Substitutions in a minibinder against the exonuclease VII small subunit

The surface this binder covered was a stretch of helices on the exodeoxyribonuclease 7 small subunit from Alphaproteobacteria, with nonpolar patches among charged side chains. The binder, 93 residues long, lay against it with its first and third helices. All structures and outcomes here came from a prediction model's reading of the interface, and none was measured in a lab.

Target: MPRDDSSDIPADIRTMTFERALEDLEEIVRRLESGEVSLEESIATYTRGTQLKRHCEAKLESAREQVERIELRGGTVTAVPIQPD

Starting binder: SELEEDIDIVDEIIDILEAAVEDDEDAALLRRLRRKTRRLRRMYRFLAAERRRSGDDEEAGREISERLIKIMANIMRILRALREIIERLRERQ

Backbone model:
């Protein structure tokens, strides 16, 4: 069954920039590593971490598309010749 | 698996950028990022094997999930460095 993951991610995460998503993901990691979260807080932290992870996966895919687009535009990204061997 | 596919995407980006960069500093950075990516793949594979061995143990499964979130954070740190290289290449156009 196909699934639209964007509809399952909270709106505040869906609109995050790359830098904000990374900052929030790092904070999740710090909280989990501290061991000072309650069981209830741990469950919520997990859920948010998983949602952020899905958003970060979208950022990865976007980055792949960007480099593929650079490669397609010019045939070369730099003026440096490729050495034959 | 899901995170191994993410690591594959990182490797693909590195492959493309290695062919494109002419700056020695960026080439050295890409080699360093490739080594970090290999380390993350080994950590992921170890955790994936642990997940299979743990079966229905909820506490072990929870600990493994926490470590997978940590791997994603490290993947994103690598991606931040890659994005800086991508931006430098775009500025040369």
């Amino acid at each position: 069954m196909p699934r639209d993951d964007s509809s399952d991610i909270p709106a505040d995460i869906r609109t995050m920039t790359f830098e904000r998503a990374l900052e929030d993901l790092e904070e999740i990691v710090r909280r989990l590593e501290s061991g000072e979260v309650s069981l209830e807080e741990s469950i919520a932290t997990y859920t948010r971490g998983t949602q952020l992870k899905r958003h970060c996966e979208a950022k990865l895919e976007s980055a792949r598309e960007q480099v593929e687009r650079i490669e397609l535009r010019g045939g070369t990204v730099t003026a440096v010749p490729i050495q034959p061997d | 698996s899901e995170l191994e596919e993410d690591i594959d995407i990182v490797d693909e980006i590195i492959d493309i950028l290695e062919a494109a960069v002419e700056d020695d500093e960026d080439a050295a950075l890409l080699r360093r990022l490739r080594r970090k990516t290999r380390r993350l793949r080994r950590m992921y594979r170890f955790l994936a094997a642990e997940r299979r061995r743990s079966g229905d143990d909820e506490e072990a499964g929870r600990e493994i999930s926490e470590r997978l979130i940590k791997i994603m954070a490290n993947i994103m740190r690598i991606l931040r460095a890659l994005r800086e290289i991508i931006e430098r290449l775009r500025e040369r156009q």

Substitutions always refer to the binder, and each step was compared with the best design so far.

The first step, M76I, I86Y and L89F, likely disfavored complex formation strongly. In helix 3, M76 had rested against target F18 and C56, I86 against target V67, and L89 against target V77. The variant could not be placed reliably. Branching at 76 or aromatic bulk farther along may have spoiled the fit.

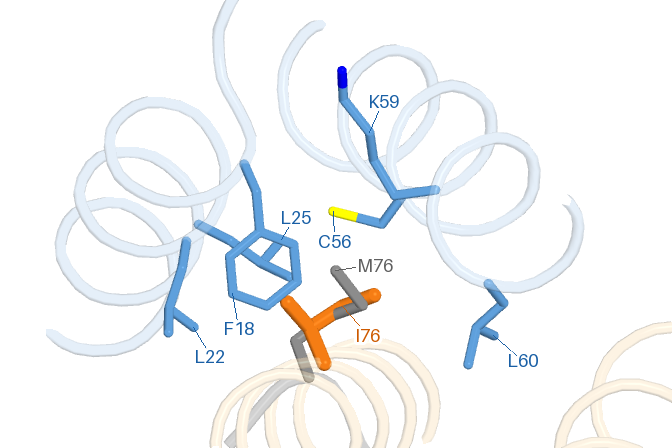
M76I laid onto the earlier pose near target F18, C56 and L60, with the old side chain gray, the new one orange and target residues blue. Each close-up shows one of several predicted models, with close polar atoms joined by dashes; a bond that most other predictions lack is treated as absent in the text.

M72R with M76Q was a probable impairment. Both methionines had covered a largely nonpolar patch, with M72 touching target L25, K53, C56 and E57. The binder now sat differently, with R72 near the like-charged target R73 and Q76 hydrogen bonded to the backbone of target I70. The original patch presumably suited this polar pair poorly.

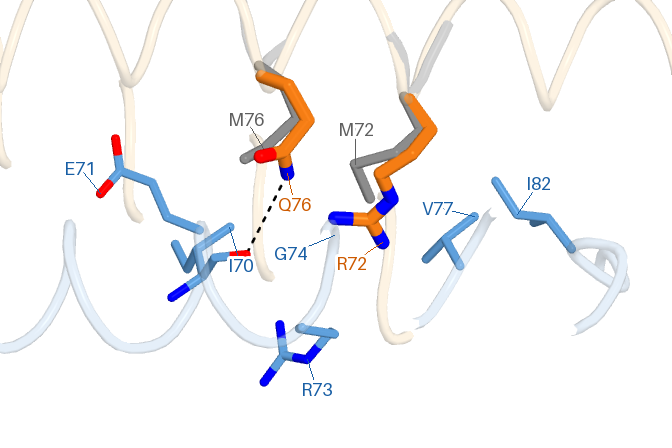
M76Q and M72R near target I70, E71 and R73, with the old binder laid onto the new pose.

Carrying L3I, E63W and A73S, the binder was expected to attach about as firmly. Position 3 in helix 1 still touched target K53, serine kept alanine's contact with target L25, and position 63 made no lasting contact either way. The two contacting substitutions changed size very little, which may explain the tolerance.

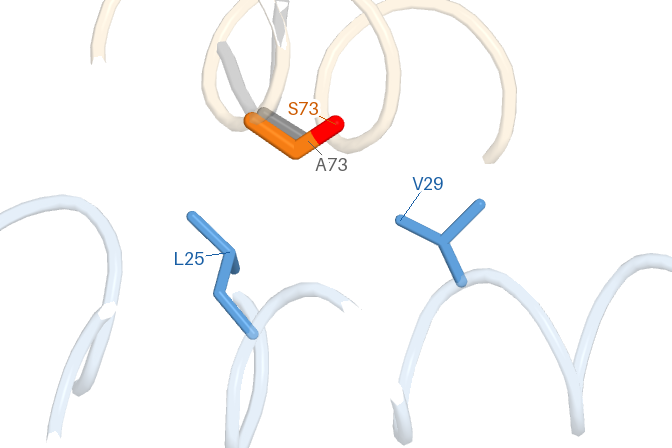
A73S beside target L25 and V29.

With R62N and R90E, predicted affinity roughly matched the best design so far. Near one end of helix 3, position 62 left target Y46 and only grazed target L39. At the other, where arginine had brushed target Q66, glutamate hydrogen bonded to it and touched target I70. Gain and loss may have cancelled.

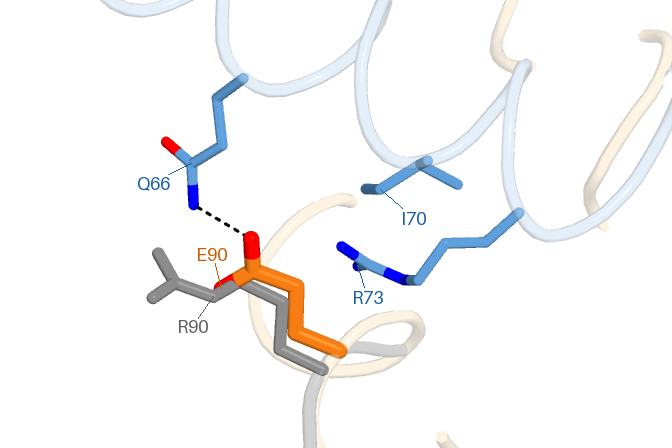
R90E with target Q66, I70 and R73.

Next came R77A and R80K, giving a looser binder in the model. These helix 3 arginines had formed salt bridges, R77 with target E26 and R80 with target E19. Both bridges vanished, although K80 still lay against target F18 and L22. Arginine's reach toward this acidic edge probably mattered.

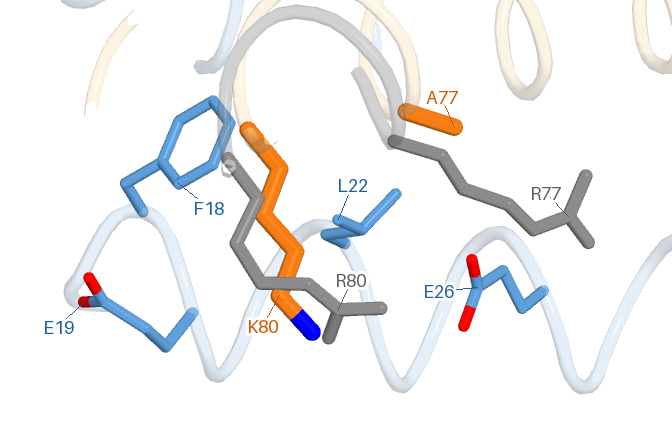
R80K and R77A with target F18, E19, L22 and E26.

L3V and E22W likely left complex formation unaffected. The shorter valine only skimmed target K53, and position 22, in a loop, had no consistent target contact before or after. Both seemed peripheral.

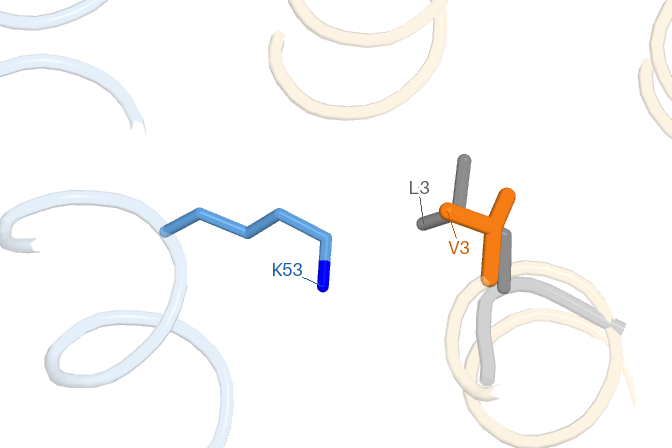
L3V next to target K53.

M76W with R90V was a probable severe impairment, and the model found no dependable arrangement. R90 had only brushed the target, so the likelier cause was a rigid indole where flexible methionine had fitted against target F18 and C56.

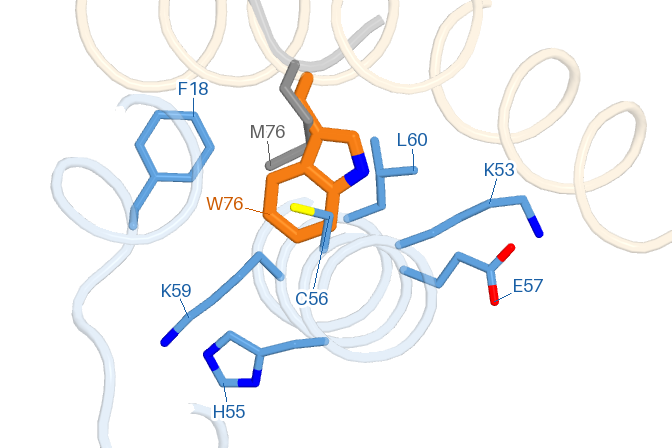
M76W laid onto the earlier pose among target F18, C56, K59 and L60.

With D6A, L17P and E66K, the binder was expected to attach far less firmly. D6 had touched target E57 and L60, L17 had grazed target V67, and E66 had lain against target L32 and Y46. No trustworthy complex emerged. Proline could have disrupted helix 1, but the charge reversal at 66 was also a suspect.

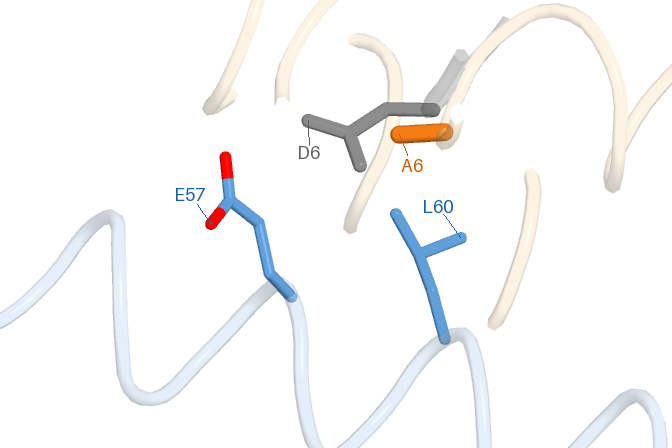
D6A laid onto the earlier pose by target E57 and L60.

S65D, I69L and R90E raised predicted affinity, and this variant became the best design so far. In helix 3, I69 had touched target Y46 and G49; leucine kept both and also reached target L25 and K53. D65 stayed against target Y46, E90 again hydrogen bonded to target Q66, and binder E2 lost its salt bridge to target K53. Since R90E had appeared in a neutral step, leucine's wider reach was an appealing explanation, though it was never tested alone.

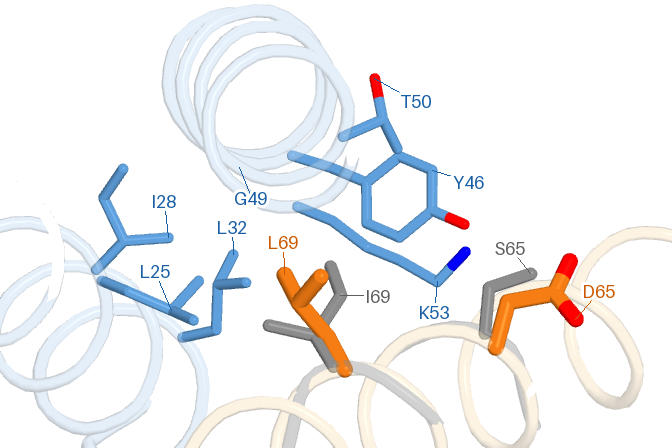
I69L and S65D with target L25, Y46, G49 and K53.

The next variant, I9T, R62H and M76L, was modelled as a looser binder. T9 in helix 1 still touched target L60 and R64, and H62 made only glancing contacts. L76 kept target F18 and C56 and added L22, but binder L69 lost target L25 and K53. A branched side chain at 76 may have disturbed the neighboring fit.

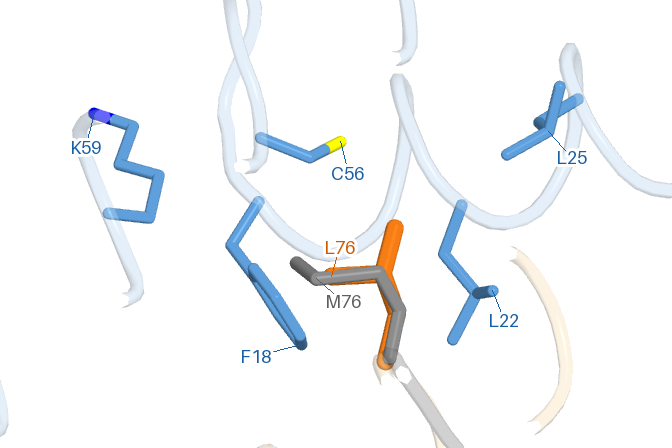
M76L with target F18, L22, L25 and C56.

S1N, I9R and K70N likely disfavored complex formation. Position 1 lost a backbone hydrogen bond to target K53. R9 gained a salt bridge to target E61 but brought its positive charge near target R64. N70 kept its contact with target V29 and lost lysine's salt bridge to target E33. The new charge pair apparently did not cover those costs.

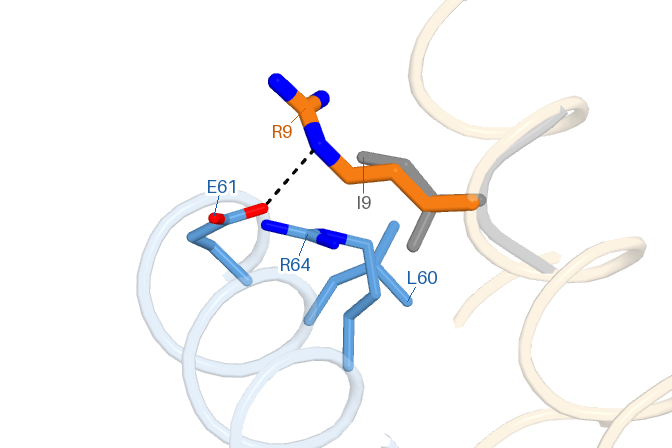
I9R with target L60, E61 and R64.

K70R with M72S was a probable improvement, and both were carried forward. Arginine preserved the contact with target V29 and the bridge to E33. Serine touched only target K53, giving up methionine's contacts with L25, C56 and E57. Meanwhile binder L69 reached target V29, and binder E66 hydrogen bonded to target S42. A smaller residue at 72 may have let helix 3 settle better, but the arginine could equally have been responsible.

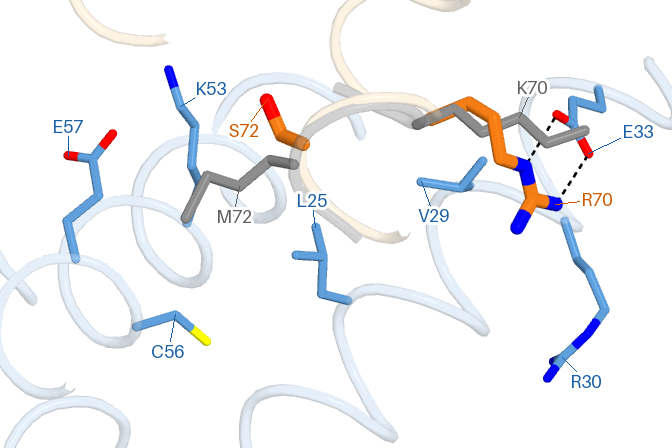
M72S and K70R with target L25, V29, E33, K53 and C56.

Carrying D6Y, E12H and I86Y, the binder was expected to attach much less firmly, and its position became uncertain. E12 in helix 1 had formed a salt bridge with target R64, which a mostly neutral histidine would struggle to replace. Tyrosines may also have crowded target E57 and L60 at position 6, or target Q66 and V67 at position 86.

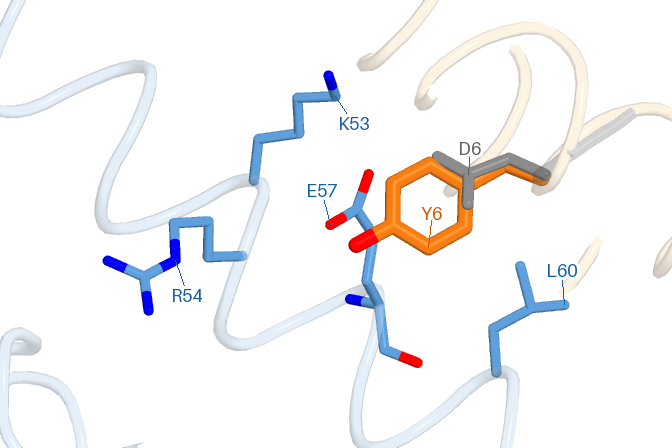
D6Y laid onto the earlier pose near target K53, E57 and L60.

With I9T and L17K, predicted affinity fell sharply. The binder shifted, and T9 hydrogen bonded to target R64 but left L60. K17 lost leucine's contact with target V67, and binder E12 lost its bridge to target R64. Making both positions polar plausibly loosened the hydrophobic face of helix 1.

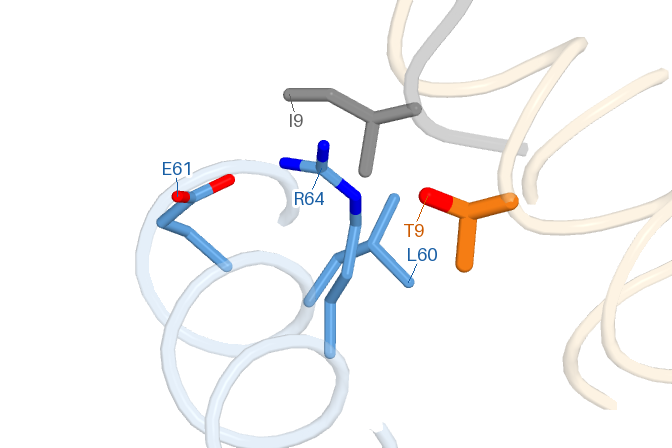
I9T with target L60, E61 and R64.

D6N, I13V and M76V gave a far looser binder in the model. N6 replaced a like-charge encounter with a hydrogen bond to target E57, which looked helpful. However, V13 in helix 1 no longer reached target A63, and V76 traded target E57 for L22 while keeping F18 and C56. The shorter valines may have filled the interface poorly, though the contacts hardly explained so large a drop.

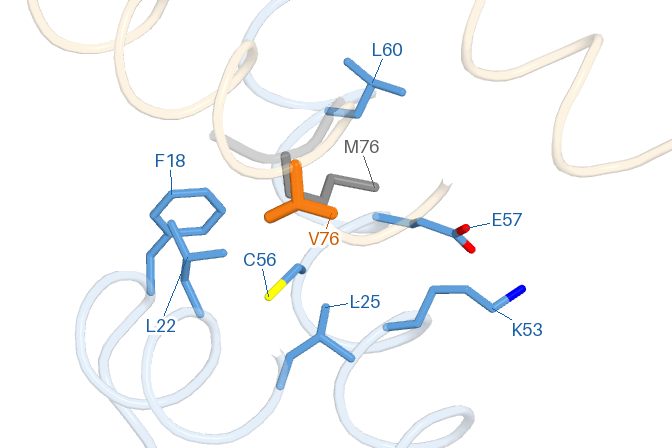
M76V among target F18, L22, C56 and E57.

L69K, R70K and L79K likely disfavored complex formation heavily, leaving no credible placement. Lysine had already been tolerated at 70, so suspicion fell on the leucines. L69 had nestled among target L25, V29, Y46, G49 and K53, and L79 against target F18 and L60. Burying charges in such greasy surroundings is usually costly.

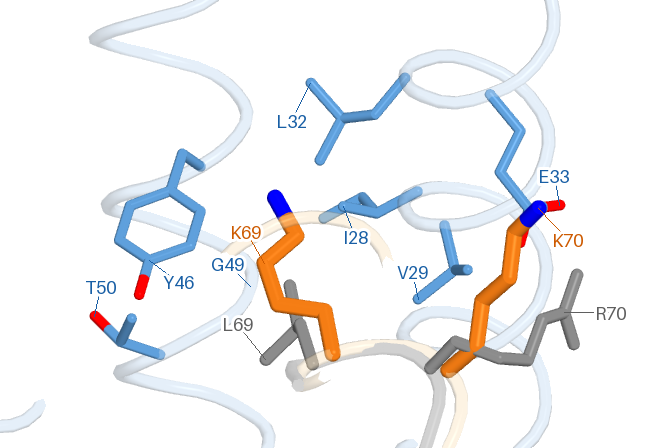
L69K and R70K laid onto the earlier pose near target V29, E33, Y46 and G49.

D6F, I13D and D65L amounted to a probable major impairment. F6 kept target E57 but lost L60, while L65 stayed against target Y46. I13 had spanned target A63, R64 and V67, whereas aspartate touched only V67, and binder I9 and L17 lost contacts too. A charge in the middle of helix 1's nonpolar face seemed the likeliest cause.

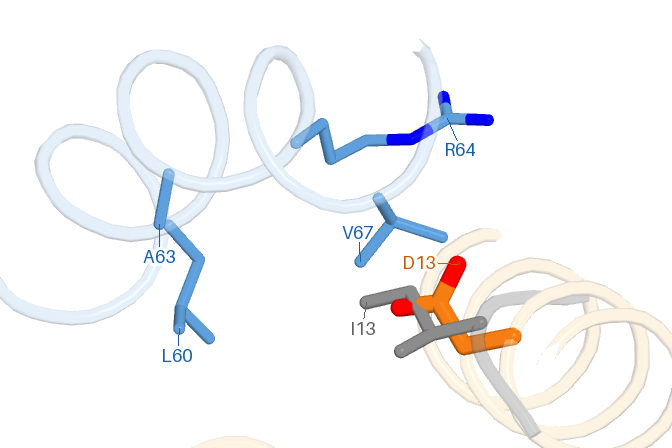
I13D with target L60, A63, R64 and V67.

With L69Q, R70V and E90S, the binder was expected to attach far less firmly. Q69 hydrogen bonded to target T50 but lost L25, V29 and K53. V70 touched target E33 with no charge to pair with it, and S90 only brushed target Q66. The new hydrogen bond was presumably poor compensation for the lost nonpolar contact and salt bridge.

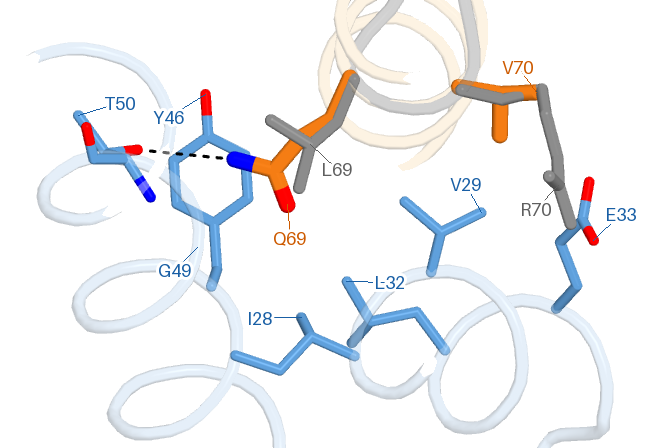
L69Q and R70V with target V29, E33, Y46 and T50.

The overall best carried S65D, I69L, K70R, M72S and R90E. It was predicted to bind far better than the starting design, with a confidently modelled interface.

Final binder: SELEEDIDIVDEIIDILEAAVEDDEDAALLRRLRRKTRRLRRMYRFLAAERRRSGDDEEAGREIDERLLRISANIMRILRALREIIERLEERQ

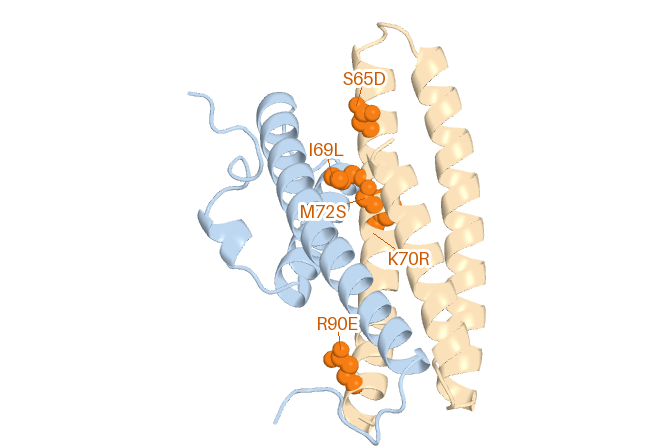
The whole final complex, with the target pale blue, the binder pale orange and the side chains that differ from the start as orange spheres.

Because substitutions came in groups, what this target wanted from a binder remained an inference. The predictions favored a nonpolar strip on helix 3, with leucine at 69 against target L25, V29 and Y46, methionine at 76 against target F18 and C56, and leucine at 79 against target F18 and L60. Every variant that replaced M76 fared worse, while a small serine suited position 72. On helix 1, they favored hydrophobic I9, I13 and L17 along the target's L60 to V67 stretch.

Around that core, the predictions favored complementary charges: binder R70 with target E33, R77 with target E26, arginines at 80 and 83 near target E19, and E12 with target R64. Binder positions 3, 22 and 63 tolerated the changes tried. The things to avoid were polar or charged replacements for the core hydrophobics, proline within helix 1, aromatic bulk at 6, 76 or 86, and loss of the flanking salt bridges.